Designing a minibinder against the manganese transport regulator

A methionine, the first residue in the target chain, sits at the binding site on the manganese transport regulator, alongside helices bearing hydrophobic side chains and several lysines. All structures and binding effects described here are computed, not measured.

Target sequence: MEDYLEMIYRICKEENYVRMNQLASNLNVRPSSSTKIVQKLNSIGLVNYEKYGLINLTEKGEKIGEFLYHRHMVIEKFLNIIGVEDSILKDTELMEHYVRPMVLKNIEQFIKFLDSNPGILQKYYEYLKNNNQQF

Starting binder, 66 residues: DDDELFYEVIIEYFEFEDFLSRQKGKKEAREEREEHMATFAKLFKKGDYPELREFLRRLREERRAQ

Predicted starting complex, target first:
């Protein structure tokens, strides 16, 4: 359900609406599978959807979608900082589902601290070099 | 505060739904899941997030006891 709502938010940022086949294609799933999940999201008041119609976000759906998108960006940035490169998208998507809102807030604050203190981050990278870390 | 609780309850519900969707029991598990979803949807539309948090807490206790 989270991946669907996040993807709907990403598409709606550009176009305000989502077609079912577009959503399914972006998630690499069957349209019948995406229809079931979209119906669940509609039943709890996160999207507006009618048969043969376009999908759009409710106010609650947009709030949650924005949070999920922001969570993805924060987790991806964090993984990049600690040295995840080739698999960063996959690892972000696997990890983000287990990060509660309070934990996310603390991670974001730590990233902001590092951005304001680049010398600290440089010391961390020197530590990694000196310890010959393999990833 | 209401915003934090709002995000907390919906994220907890998504985790709970994912957990239930992985259960192997067919009829009984599906019927129970549909009832939980209907209760969640009703409370969530009302905006009573403290009651919804308590509902989710009770569901976790029931799971632990089994």
């Amino acid at each position: 359900m989270e991946d669907y709502l996040e993807m709907i938010y990403r598409i709606c940022k550009e176009e305000n609406y989502v077609r079912m086949n577009q959503l399914a294609s972006n998630l690499n799933v069957r349209p019948s599978s995406s229809t079931k999940i979209v119906q669940k999201l509609n039943s709890i008041g996160l999207v507006n959807y009618e048969k043969y119609g376009l999908i759009n976000l409710t106010e609650k759906g947009e709030k949650i979608g924005e949070f999920l998108y922001h969570r993805h960006m924060v987790i991806e940035k964090f993984l990049n900082i600690i040295g995840v490169e080739d698999s960063i998208l996959k690892d972000t998507e696997l990890m983000e589902h287990y990060v509660r809102p309070m934990v996310l807030k603390n991670i974001e604050q730590f990233i902001k601290f590092l951005d304001s203190n680049p010398g600290i981050l440089q010391k961390y990278y020197e530590y990694l070099k000196n310890n010959n870390q393999q990833f | 505060d209401d915003d934090e609780l709002f995000y907390e309850v919906i994220i907890e519900y998504f985790e709970f739904e994912d957990f239930l969707s992985r259960q192997k029991g067919k009829k009984e598990a599906r019927e129970e899941r549909e009832e939980h979803m209907a209760t969640f949807a009703k409370l969530f539309k009302k905006g009573d997030y403290p009651e919804l948090r308590e509902f989710l807490r009770r569901l976790r206790e029931e799971r632990r006891a089994q």

Each round mutates the parent sequence, the best binder so far, and mutations carry forward only where stated.

Round 1. Binder F6, on helix 1, rests on target K60, K63 and I64, and binder F44, on helix 2, on target L46 and K60. What does F6Y/F44Y do?

Prediction: It is predicted to weaken binding greatly, with no reliable binding mode. The added hydroxyls may be costly to bury, though either could be responsible.

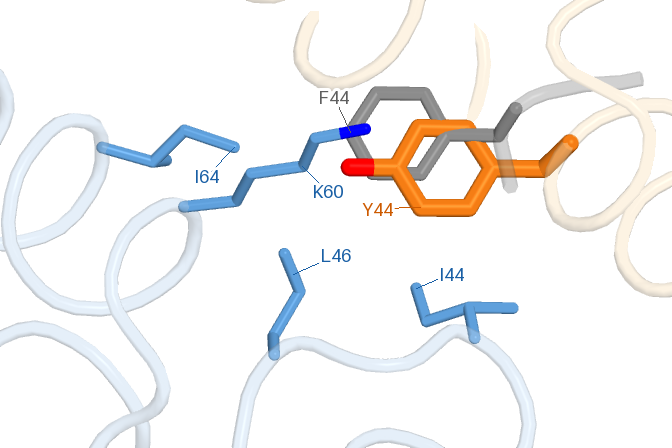
F44Y, with the old side chain gray, the new one orange, and target I44, L46, K60 and I64 blue. Throughout, dashed lines are the polar contacts of just the one model drawn; the text counts only contacts that most of the models share.

Round 2. On helix 1, E8 grazes target P101, while E17 touches target M1 and forms a salt bridge with target K40. How does E8K/E17N fare?

Prediction: The variant is predicted to bind more weakly, and its placement is uncertain. Losing negative charge may be unfavorable at this lysine-rich site.

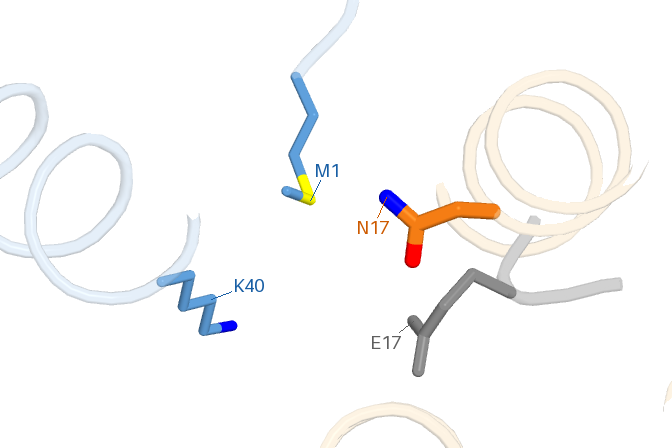
E17N beside target M1 and K40.

Round 3. Binder I11 lies against target F67, and binder E17 pairs with target K40. What follows from I11K/E17R?

Prediction: The pair is predicted to be strongly deleterious. No dependable complex emerges, plausibly because lysine puts charge into a hydrophobic contact and arginine repels target K40.

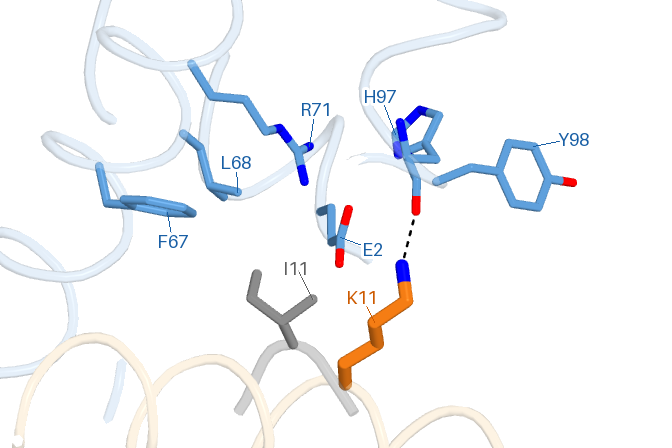
I11K among target E2, F67, L68 and R71.

Round 4. Binder D3 forms a salt bridge with target K63, while binder E8 and F40 skim target P101 and I44, respectively. What about D3N/E8D/F40D?

Prediction: Much weaker binding is predicted, without a clear docking arrangement. Removing the salt bridge could contribute, as could placing a helix-unfriendly aspartate in helix 2.

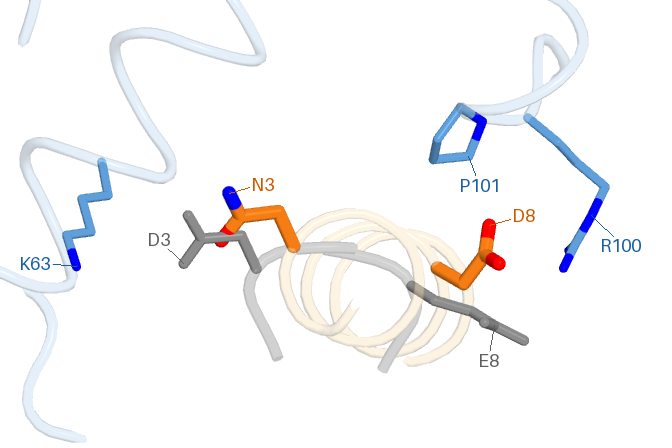
E8D and D3N with target K63, R100 and P101.

Round 5. On helix 1, E4 just reaches target K105, and I10 sits on target I64. What does E4M/I10V change?

Prediction: It is predicted to strengthen binding and becomes the parent sequence. Binder M4 lies across target P101, M102 and K105, while V10 still meets target I64. Methionine's added hydrophobic packing is a plausible cause, although neither mutation is tested alone.

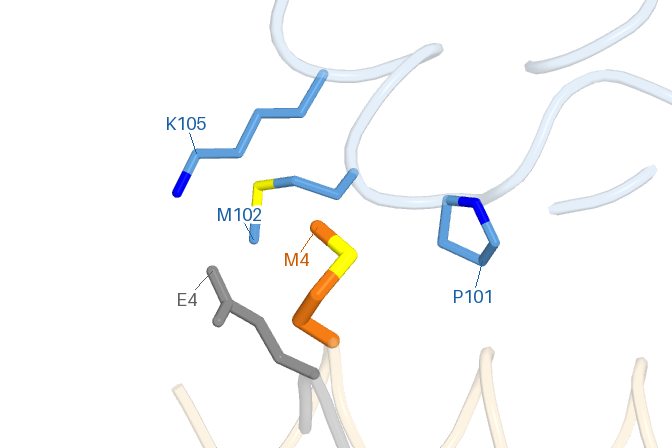
E4M near target P101, M102 and K105.

Round 6. Binder Y7 contacts target K63, I64, F67 and P101; binder F14 contacts target M1, E2, L5, L41 and L46; binder K45 brushes target S43 and K60. How does Y7V/F14L/K45E compare?

Prediction: It is predicted to weaken binding. V7 keeps only target I64 and F67, L14 only target M1 and E2, and binder E17 loses its salt bridge. Shrinking both aromatics probably sacrifices too much packing.

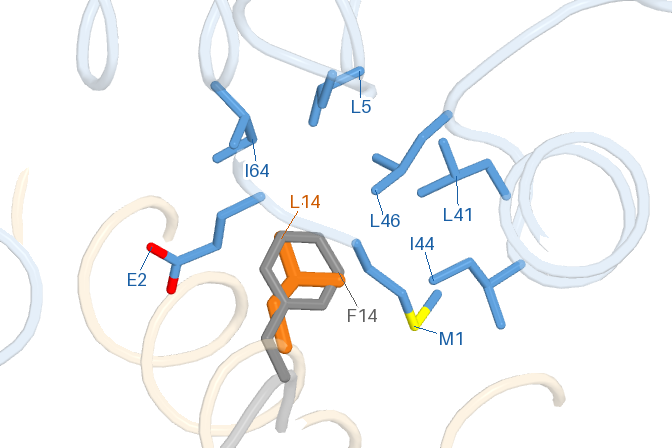
F14L with target M1, E2, L5 and L46.

Round 7. Binder F14 spans the target patch from M1 to L46, while R33, on helix 2, has no lasting partner. What happens with F14L/R33E?

Prediction: This variant is predicted to bind more tightly and is carried forward. L14 again loses reach, but E33 takes over from binder E17 in pairing with target K40. Binder D18 also hydrogen-bonds to the target M1 backbone, and binder I11 and M37 reach target L68 and I44. These gains may outweigh any cost of the smaller leucine.

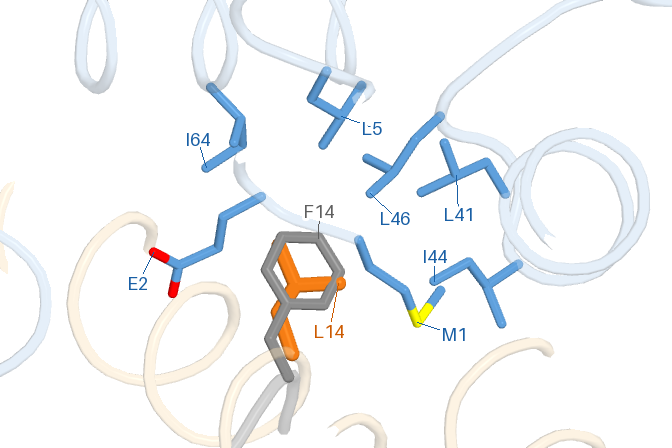
F14L amid target M1, E2, L41 and L46.

Round 8. Binder S21 lightly touches target K40, and binder F44 leans on target L46 and K60. What is the effect of S21D/F44L?

Prediction: The pair is predicted to be neutral and is not kept. D21 gains a salt bridge to target K40 while L44 loses target L46, so the effects may cancel.

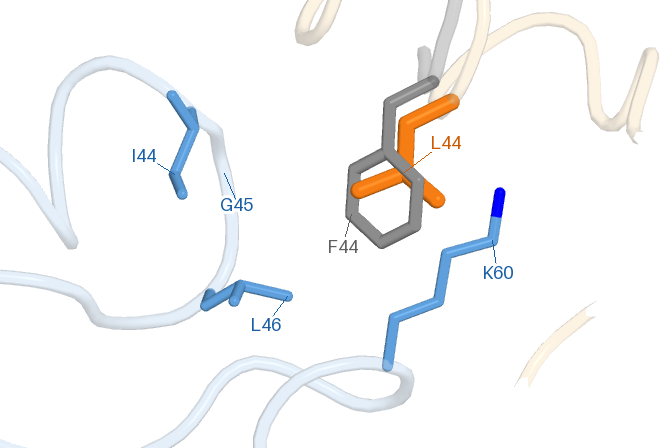
F44L beside target I44, L46 and K60.

Round 9. Binder F6 nestles against target K60, K63 and I64, and binder L14 against target M1 and E2. Where does F6D/L14F lead?

Prediction: Binding is predicted to weaken sharply, even though D6 pairs with target K60 and F14 regains broad contact. A salt bridge seems a poor substitute for the ring at binder position 6.

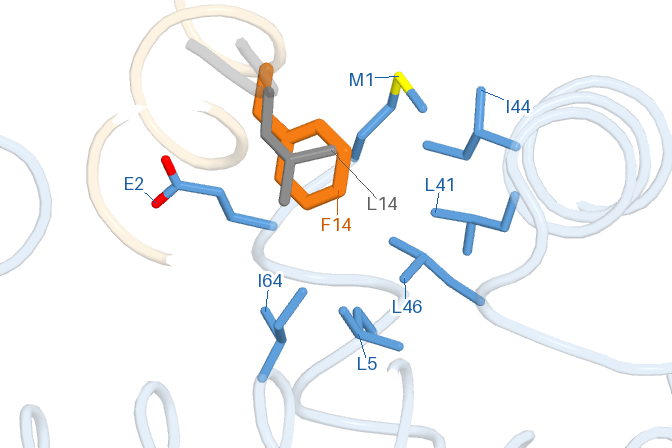
L14F among target M1, L5, L41 and L46.

Round 10. On helix 1, Y13 touches target I44, L14 touches target M1 and E2, and E15 sits by the like-charged target E2. What does Y13V/L14I/E15N do?

Prediction: It is predicted to be highly deleterious, leaving the binder's position unresolved. Two beta-branched residues and an asparagine in succession may destabilize the helix.

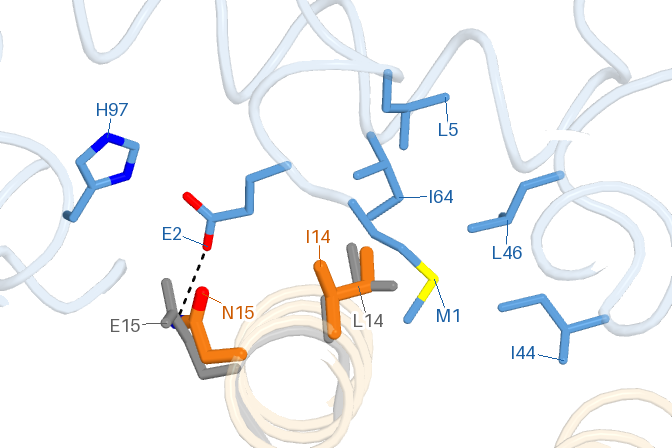
L14I and E15N near target M1, E2 and H97.

Round 11. Binder E8 rests on target P101, and binder V10 on target I64. How does E8Q/V10K fare?

Prediction: The variant is predicted to bind far more weakly, with no trustworthy bound structure. Binder position 10 accepts isoleucine or valine, so lysine probably brings charge into a hydrophobic spot.

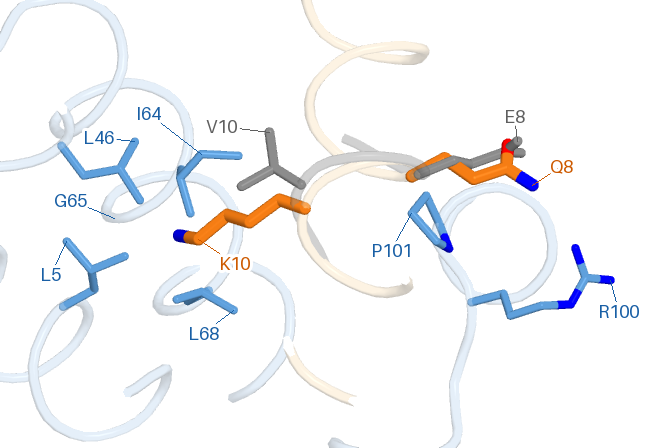
E8Q and V10K overlaid on the parent's pose, with target I64, L68 and P101.

Round 12. Binder M4 covers target P101, M102 and K105, and binder E15 adjoins target E2. What comes of M4F/E15R?

Prediction: Predicted binding is essentially unchanged, and the parent sequence stays. F4 keeps methionine's partners, suggesting that either hydrophobic residue serves. R15 hydrogen-bonds to the target H97 backbone and touches target Y98; the contacts do not explain why this brings no gain.

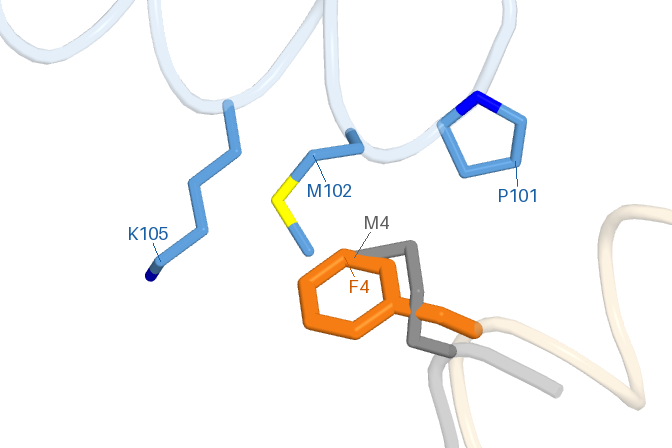
M4F with target P101, M102 and K105.

Round 13. Binder M4 occupies that same patch, while binder F44 meets target L46 and K60. What about M4E/F44L?

Prediction: The pair is predicted to be deleterious. E4 has no steady partner, binder E8 leaves target P101, and L44 keeps only target K60. Lost hydrophobic packing at binder position 4 is a likely contributor, consistent with round 5.

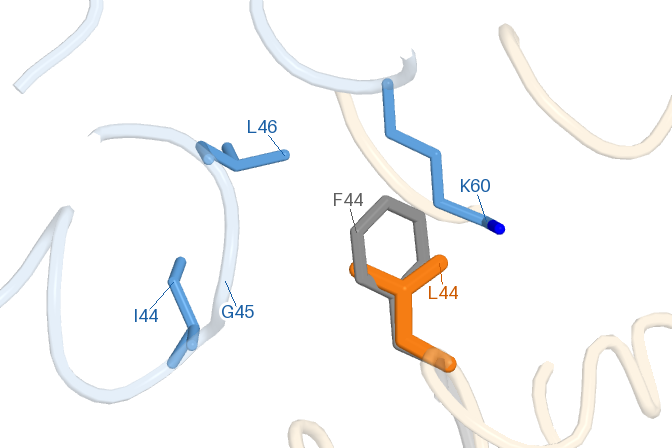
F44L near target G45, L46 and K60.

Round 14. Binder F6 contacts target K60, K63 and I64. On helix 2, M37 and F40 touch target I44, and M37 also target K40. How does F6L/M37Q/F40M compare?

Prediction: It is predicted to weaken binding severely. L6 and M40 lose steady contact, and Q37 merely grazes target K40. Packing lost from both helices probably accounts for the drop.

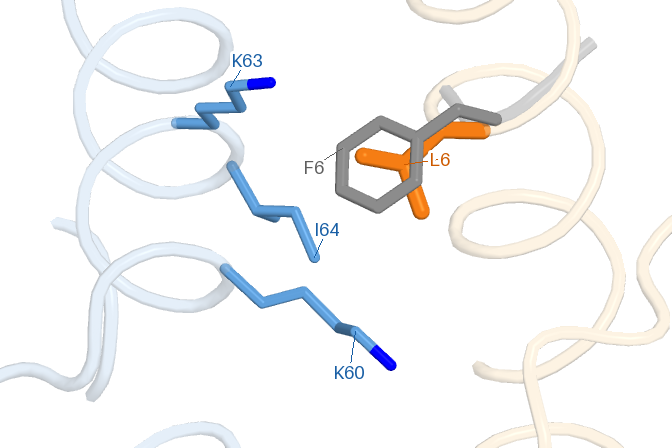
F6L beside target K60, K63 and I64.

Round 15. Binder E15 lies against target E2, and binder E17 against target M1. What does E15T/E17K change?

Prediction: A large loss of binding is predicted. T15 only skims target E2 and H97, while K17 keeps target M1 but approaches target K40. Repulsion between the lysines is plausible, echoing the arginine in round 3.

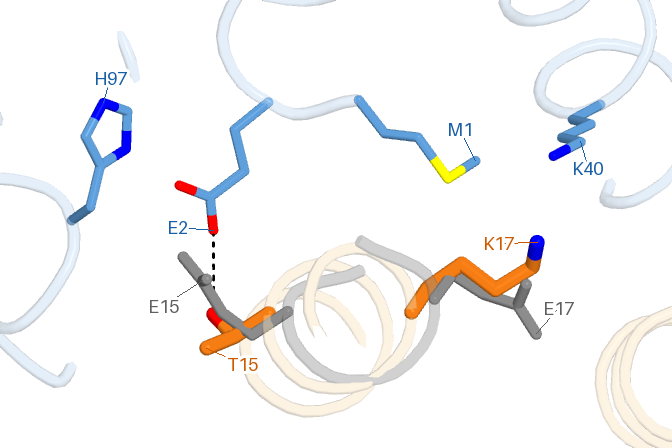
E15T and E17K with target M1, E2, K40 and H97.

Round 16. Binder I11 touches target F67 and L68, and binder F44 touches target L46 and K60. What follows from I11L/F44L?

Prediction: The pair is predicted to be beneficial and enters the parent sequence. L11 gives up target L68 but spans target E2, I64, F67 and P101, while L44 retains both partners without the backbone hydrogen bond to K60. Since earlier pairs containing F44L bring no gain, leucine's shape at position 11 may be what helps.

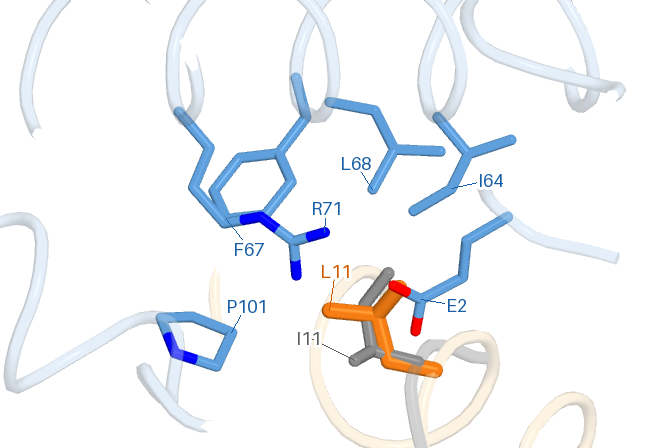
I11L among target E2, I64, F67 and P101.

Round 17. Binder E17 now hardly reaches target M1, binder S21 hydrogen-bonds to target K40, and P50, on helix 3, has no steady target contact. How does E17L/S21D/P50E fare?

Prediction: The variant is predicted to bind more tightly and is kept. L17 settles against target M1 and I44, D21 forms a salt bridge with target K40, and E50 finds no lasting partner. With binder D21 and E33 balancing that lysine, position 17 is probably free to supply hydrophobic packing.

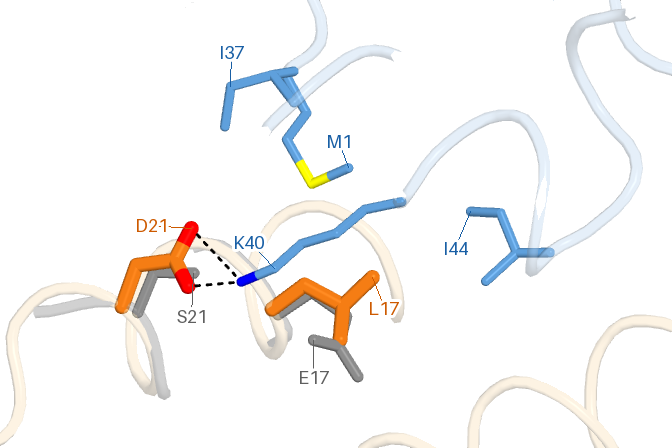
E17L and S21D near target M1, K40 and I44.

The best design overall carries E4M/I10V/I11L/F14L/E17L/S21D/R33E/F44L/P50E and is predicted to bind far more tightly than the starting binder, with a confidently modelled interface.

Final sequence: DDDMLFYEVVLEYLEFLDFLDRQKGKKEAREEEEEHMATFAKLLKKGDYEELREFLRRLREERRAQ

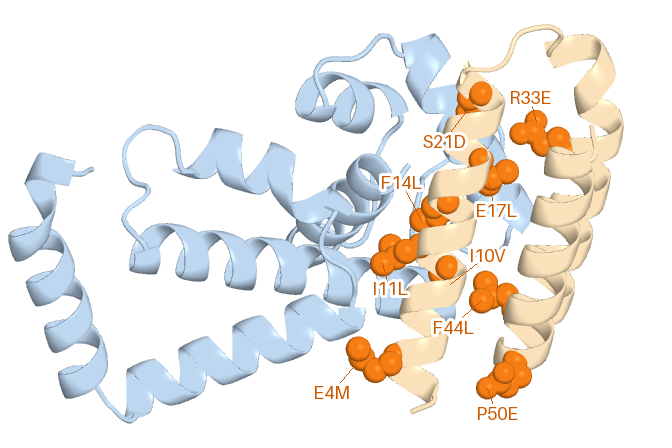
The final complex, with the target pale blue, the binder pale orange and side chains that differ from the start as orange spheres.

Against this target, the predictions favor a hydrophobic face along binder helix 1. It has methionine or phenylalanine at position 4 for target P101 and M102; F6, Y7, a compact aliphatic at 10 and L11 around target I64 and F67; and L14 and L17 against target M1. On helix 2, M37 and F40 cover target I44, while leucine or phenylalanine at 44 meets target L46 and K60. Acidic residues suit the edges, with binder D3 facing target K63 and binder D21 and E33 facing target K40.

The predictions disfavor replacing binder F6, placing lysine at 10 or 11, putting positive charge at 17, and crowding helix 1 with poor helix formers. Because every round combines mutations, each of these preferences is an inference.